Side-chain requirements of a nanobody directed at a Fra a 1.06-like protein

The target was a protein from Myrtales annotated as resembling the major strawberry allergen Fra a 1.06, and the chain modelled may be one domain of it. Its site was largely hydrophobic, formed by strands, neighbouring helices and the loops between them. The binder was a nanobody of 118 residues. All structures and binding outcomes described here were computed, and none was measured.

Target sequence: MGVTCFSQEFTTSVSPSRMFKALVLESHNLIPKIVPQGIKSIEFVEGDGGVGSIKQTNFPEGGHFKCLKHRIDAIDTMNFICKYTLIEGDIIFDKLEKVVYEVKFEASSTGGCVCKMTSEYI

Starting nanobody sequence: QVQLQESGGGLVQAGGSLRLSCAASAASFDFFFFGWYRQAPGKERAAAAAATSGGGTRAADSVKGRFTISRDNAKNTVYLQMNSLKPEDTAVYYCAALFVMVPEVKYWGQGTQVTVSS

A model of the two together, with the target as the first chain:
């Protein structure tokens, strides 16, 4: 079976540095505030948020997942890039695949940010 | 709260066109990728077109070149333009929002029926 790669992007009026801060650097504090009905809490079950840390995302009851875990593989604070791997999910099926994500936040020509994500399914 | 409401479905003759709309809650629009999925009778829900907010469309082979996804950030709305419709396109169409950092988690709309008659 070959590796499947998938790319998506979107544009927002929020600057690249602010997107990176909210979604990567301060994710445990800010994401539950941004998407409170979709994400209950985020905690580091290993590490403090640097490379090698394991981040656990907890979901509200009634969804498909109770929690997911990702390992932070790389953080580039100069170019606003984060690479992380889905390593564990609570429950759901024998179909949870290993996925490596890379997200990059770039300046948009219109003053905001272009968020680019690549997903590699192994 | 992430809320999605699809509209624009209906009955159309083969060869025709429809544009589906998905209204999303304003509070969460900037942090989600959007996609359109469909479920034909007796089949599992499958991706029809994946949204990119930057203008690209990734579509299933069966609809490649016929379906185009677009996004209007000012209106918090995602669209699916469906052209050259075929009877096999008959399905319930769902809008899905995927949180940018954890795309395994999808939030679904209620669906809109599209029926293509021969």
């Amino acid at each position: 079976m070959g590796v499947t790669c998938f790319s998506q992007e979107f544009t927002t009026s929020v600057s690249p540095s602010r997107m990176f801060k909210a979604l990567v650097l301060e994710s445990h504090n800010l994401i539950p505030k941004i998407v409170p009905q979709g994400i209950k809490s985020i905690e580091f079950v290993e590490g403090d948020g640097g490379v090698g840390s394991i981040k656990q995302t907890n979901f509200p009851e009634g969804g498909h997942f109770k929690c997911l875990k990702h390992r932070i593989d790389a953080i580039d604070t100069m170019n606003f890039i984060c690479k992380y791997t889905l390593i564990e999910g609570d429950i759901i099926f024998d179909k949870l695949e290993k996925v490596v994500y890379e997200v990059k936040f770039e300046a948009s020509s219109t003053g905001g940010c272009v968020c680019k994500m690549t997903s590699e399914y192994i | 709260q992430v809320q999605l409401q699809e509209s624009g479905g209906g009955l159309v003759q083969a060869g025709g066109s429809l544009r589906l709309s998905c209204a999303a809650s304003a509070a969460s629009f900037d942090f989600f990728f959007f996609g359109w999925y469909r479920q034909a009778p007796g089949k599992e829900r499958a991706a029809a077109a994946a949204a990119t907010s930057g203008g690209g469309t990734r579509a299933a082979d069966s609809v490649k070149g016929r379906f185009t996804i677009s996004r209007d950030n000012a209106k918090n709305t995602v669209y699916l333009q469906m052209n050259s419709l075929k009877p096999e396109d008959t399905a319930v169409y769902y809008c899905a929002a995927l949180f940018v950092m954890v795309p395994e988690v999808k939030y679904w709309g209620q669906g809109t029926q599209v029926t293509v008659s021969s």

Residues are numbered sequentially along each chain, without an antibody numbering scheme. In the starting model, the binder's CDR1 met target helix residues M19, L23 and I34 and the strand from Q8 to T12. CDR2 lay beside the target's first strand, while CDR3 reached target residues including Y84, Y101 and M117. Each trial made one replacement in the best design so far, termed the reference.

In trial 1, F31S left CDR1's host nanobody with a predicted affinity about equal to that of the reference. The phenylalanine had rested against target M19, L23 and I34, whereas serine only grazed L23 and I34. Binder Q1 gained hydrogen bonds to target I34 and Q37, which may have offset the lost hydrophobic contact. F31 was retained.

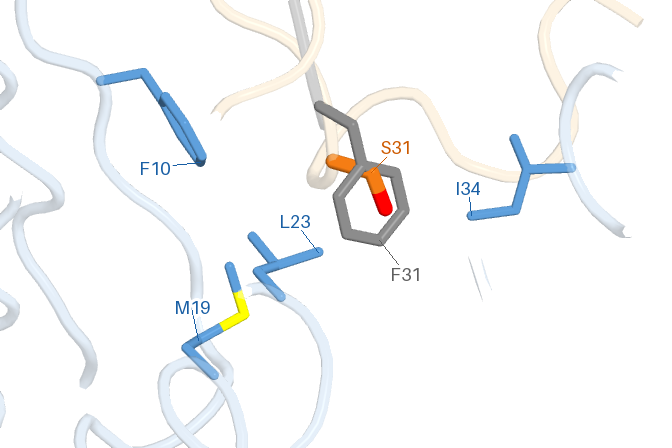
F31S beside target F10, M19, L23 and I34, with the old side chain in gray, the new one in orange and target residues in blue. Only one of the repeated predictions is pictured each time, with dashes for its possible hydrogen bonds; the description keeps to bonds found in a majority of the models.

In trial 2, giving CDR2 the replacement S53D produced a predicted improvement in binding. Serine had brushed target E9, and aspartate made no persistent contact, so the local interactions did not explain the gain. Further away, binder V102 reached target F59 and binder E104 formed a hydrogen bond to target H70. This design became the reference.

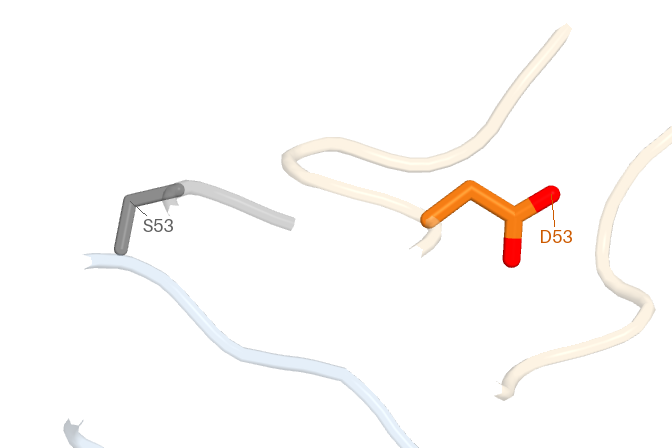
S53D, with the old binder superposed on the new pose and no target residue near enough to be drawn.

Computed affinity after D30F, in trial 3, stood below that of the reference. The new CDR1 ring kept aspartate's contact with target T12 and added V14, but binder R58, F99 and V102 lost contact with target F6, V35 and F59, respectively. A large hydrophobic group here may have unsettled the wider interface, and it was not kept.

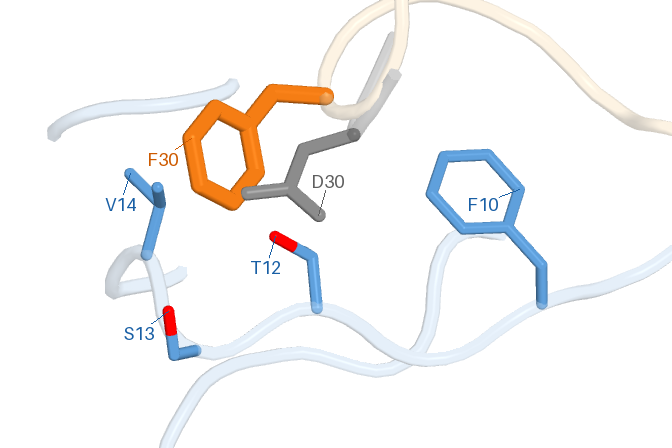
D30F with target F10, T12, S13 and V14.

After S28W in trial 4, the binder showed a predicted gain in affinity. Serine at this CDR1 position had scarcely reached target I34 and V35, whereas tryptophan lay against V35, plausibly because its broad ring could cover that nonpolar side chain. Binder D30 and F31 gained contacts with target V14 and A22, although binder F99 left V35, and the backbone hydrogen bond to target Y84 passed from binder M101 to V100. The design carrying S53D+S28W became the reference.

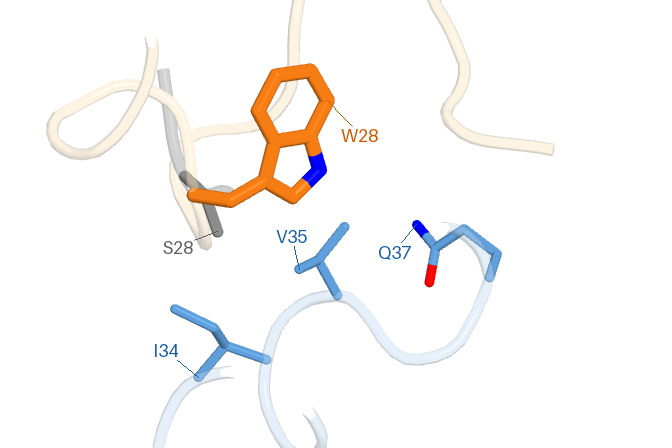
S28W with target I34, V35 and Q37.

When the binder took on G54S in trial 5, the modelled result was a loss of binding. This CDR2 glycine had formed a backbone hydrogen bond to target E9, and serine held no lasting contact. Glycine can adopt backbone angles unfavourable to other residues, and the bond may have depended on that freedom. G54 was retained.

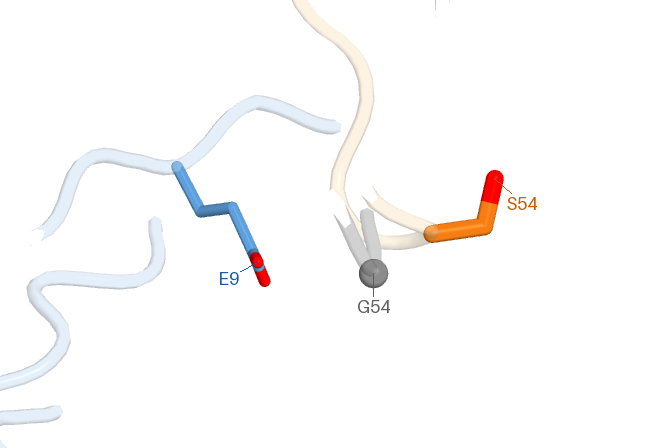
G54S with target E9.

In trial 6, predicted affinity after R58Y fell below that of the reference. The CDR2 arginine had both touched target F6 and hydrogen-bonded to the backbone of target S7. Tyrosine preserved only the F6 contact. Its rigid ring may have been awkward beside this strand, although the contacts did not establish a cause. The replacement was discarded.

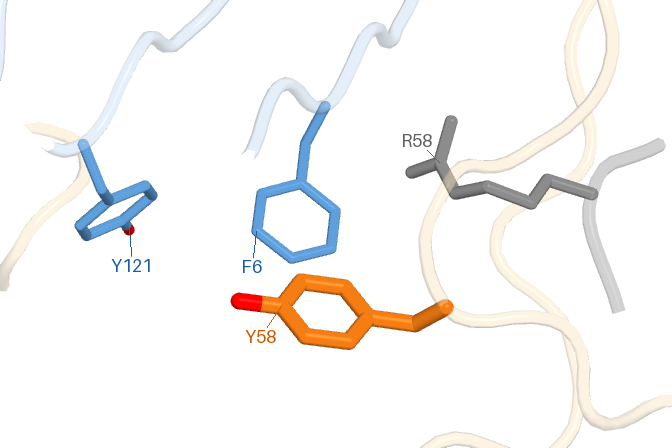
R58Y with target F6 and Y121, the old binder superposed on the new pose.

After V100F in trial 7, the binder was predicted to lose affinity. This CDR3 valine sat among target F10, L23 and C115. Phenylalanine additionally reached target V103, F105, K116 and M117, but the backbone bond to target Y84 shifted to binder M101, and binder G54 lost its bond to target E9. The extra bulk seemed to displace the binder more than it improved the fit, and valine stayed.

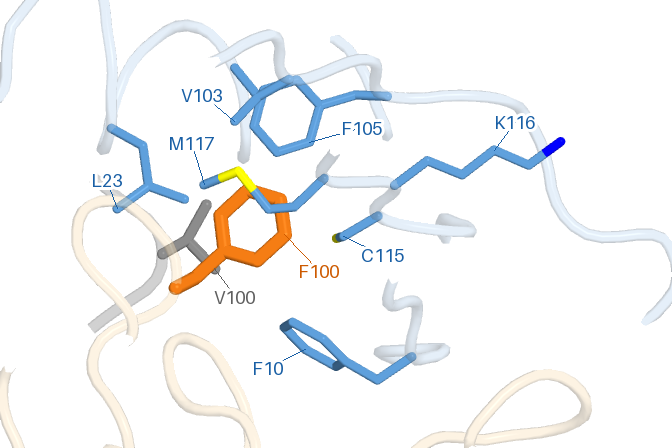
V100F among target F10, L23, V103, F105, C115, K116 and M117.

Introducing T52R into CDR2 in trial 8 brought essentially no change in predicted binding. Threonine had only skimmed target S7, Q8 and E9. Arginine bonded to E9 backbone to backbone, with no salt bridge evident, while binder G54 lost its own bond to E9. One interaction apparently substituted for another, and the reference was unchanged.

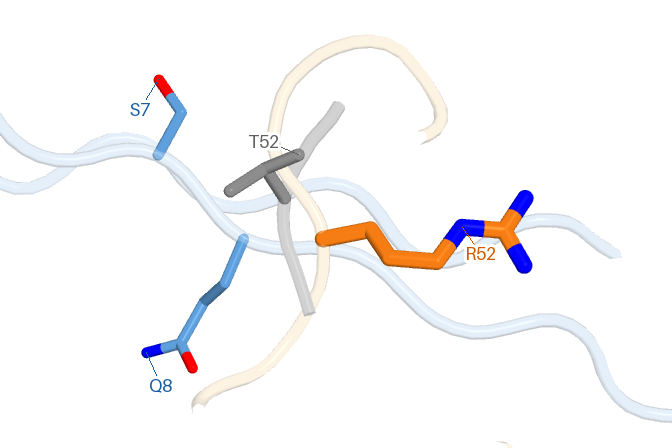
T52R with target S7 and Q8.

Modelled affinity after V100W, in trial 9, stood far below that of the reference. Tryptophan reached much the same target residues as phenylalanine had, and again the bond to target Y84 moved to binder M101. Binder F99, M101 and V102 lost contact with target L23, V24 and T57, respectively. A penalty that grew with ring size suggested limited room at this CDR3 position, which remained valine.

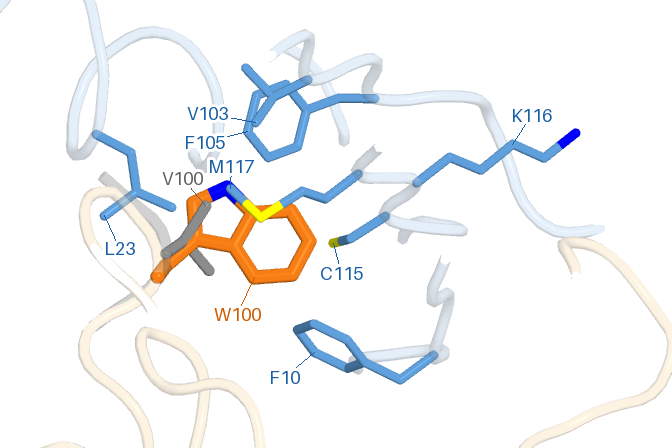
V100W among target F10, L23, V103, F105, C115, K116 and M117.

After M101F in trial 10, the binder showed a large predicted loss in affinity. The CDR3 methionine had lain against target L23, V24 and Y84. Phenylalanine kept Y84 but exchanged the helix residues for the more polar K55 and H70, and binder V100 lost target F10 and C115. A flexible chain probably fitted where a rigid ring could not, and M101 was retained.

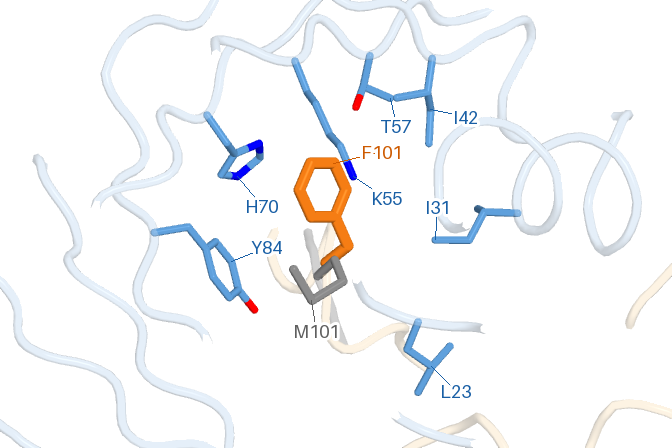
M101F with target residues including L23, K55, H70 and Y84.

Trial 11 applied the reversal D53S, and computed binding was about the same as for the reference. Aspartate had been close to the like charge of target E9, whereas serine lightly touched target S7, Q8 and E9. The earlier advantage of aspartate was therefore not evident once W28 was present, which argued against a specific need for negative charge. D53 stayed in the reference.

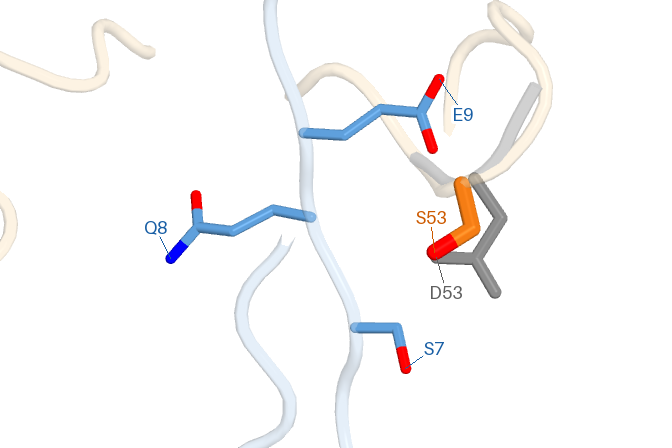
D53S with target S7, Q8 and E9.

Predicted affinity after F32Y, in trial 12, was lower than that of the reference. Either ring at this CDR1 position contacted target V35, but with tyrosine, binder W28, D30 and F31 lost target V35, V14 and A22, respectively. The added hydroxyl may have suited this nonpolar surface poorly and shifted the loop. Phenylalanine was kept.

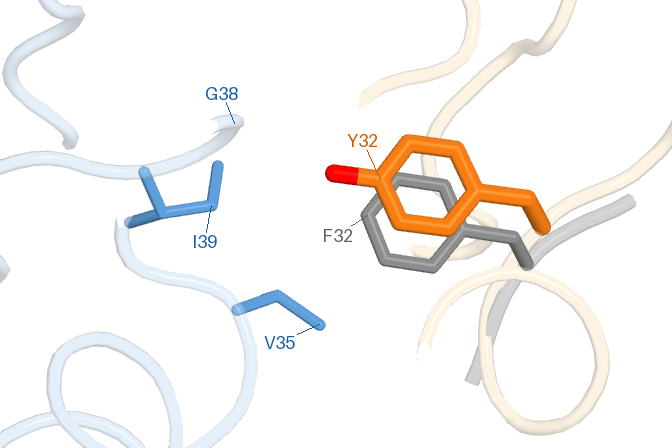
F32Y with target V35, G38 and I39.

After D30V in trial 13, the models indicated a loss in affinity. In this reference, the CDR1 aspartate touched target T12 and V14 and hydrogen-bonded to T12. Valine contacted target V14 and M19 but gave up T12 entirely. Together with D30F, this suggested that a small polar group suited the position better than a hydrophobic one, and D30 remained.

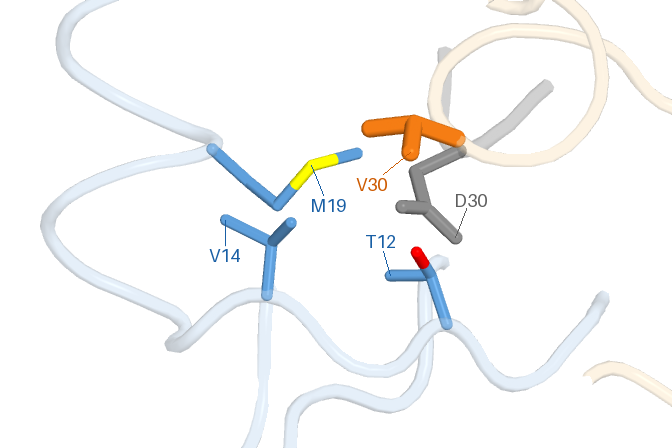
D30V with target T12, V14 and M19.

With Y107N in trial 14, the expected result was weaker binding. The CDR3 tyrosine had rested on target G38 and hydrogen-bonded to its backbone. The shorter asparagine contacted target V35 instead, while binder W28 and F32 lost V35 and binder F31 lost target I34. Tyrosine's reach thus appeared to help position this target loop against CDR1, and it was retained.

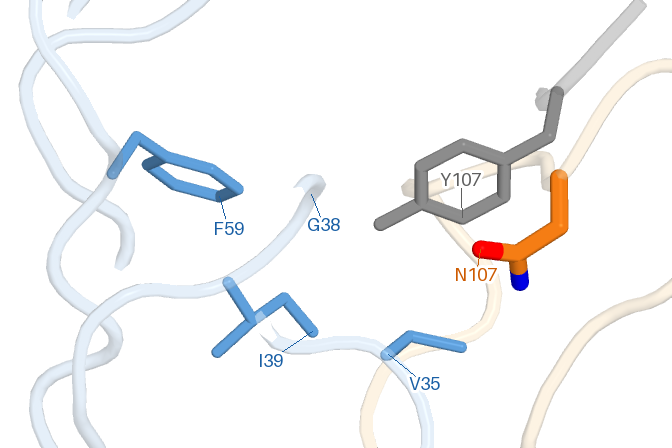
Y107N with target V35, G38, I39 and F59.

In trial 15, computed affinity after F32N lay far below that of the reference. Asparagine abandoned the ring's contact with target V35 and only grazed target F10, and binder D30 lost both target T12 and V14. Read alongside F32Y, the result implied that this CDR1 position needed nonpolar bulk, with removal of the ring more costly than addition of a hydroxyl. The replacement was discarded.

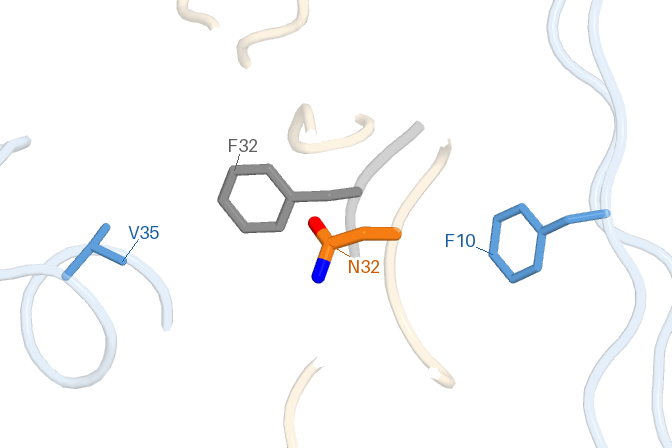
F32N with target F10 and V35.

After W28N in trial 16, the binder showed a large drop in predicted affinity. Asparagine touched target I34 and hydrogen-bonded to its backbone, but tryptophan's contact with target V35 disappeared. So did the contacts of binder D30 and F31 with target V14 and A22, which had arrived with S28W. The large ring probably helped seat CDR1 in a way that a hydrogen bond could not, and W28 was kept.

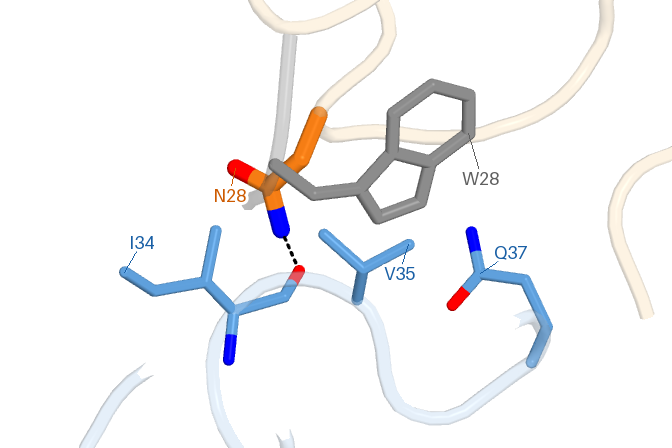
W28N with target I34, V35 and Q37.

Substituting R58N in trial 17 left predicted binding essentially unchanged. Asparagine made no stable contact, forgoing arginine's interactions with target F6 and S7. Those interactions therefore seemed dispensable, and the penalty for R58Y more likely arose from accommodating tyrosine than from losing arginine. The reference was unchanged.

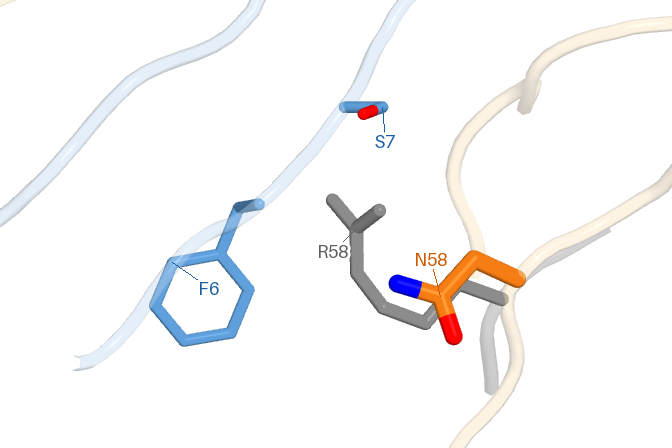
R58N with target F6 and S7.

The best design overall carried S28W+S53D. Its interface was modelled with confidence, and its predicted binding was far better than that of the starting nanobody.

Final nanobody sequence: QVQLQESGGGLVQAGGSLRLSCAASAAWFDFFFFGWYRQAPGKERAAAAAATDGGGTRAADSVKGRFTISRDNAKNTVYLQMNSLKPEDTAVYYCAALFVMVPEVKYWGQGTQVTVSS

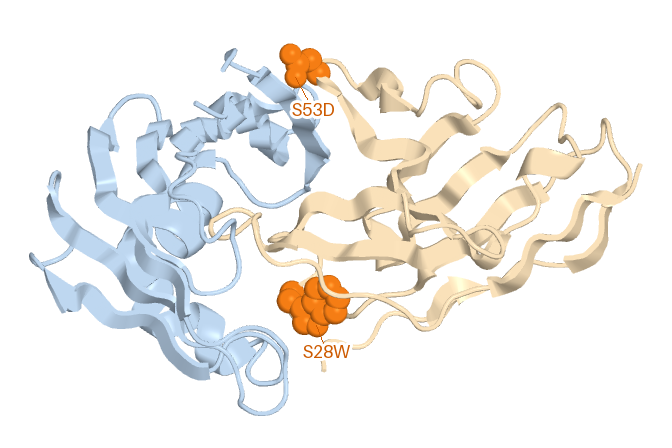
The whole final complex, with the target in pale blue, the binder in pale orange and the side chains that differ from the start as orange spheres.

Taken together, the predictions favoured nonpolar aromatic cover of target V35 by binder W28 and F32, supported by Y107 at the backbone of target G38. In CDR3 they favoured a compact V100 among target F10, L23 and C115, and a flexible M101 between target L23, V24 and Y84. Along the target's first strand they favoured a small polar D30 at T12 and a glycine at binder position 54 beside E9. Binder F33, F99 and V102 through V105 also contributed contacts, but their requirements were not tested.

Binder positions 31, 52, 53 and 58 each tolerated an alternative, and the benefit of D53 appeared to depend on context. The replacements to avoid, according to the predictions, were aromatic rings at binder positions 100 and 101, tyrosine at 58, hydrophobic groups at 30, serine at 54, added polarity at 32, and small polar residues at 28 or 107. Within the hydrophobic site, the models favoured a side chain that fitted the available space over one that merely touched more of the target.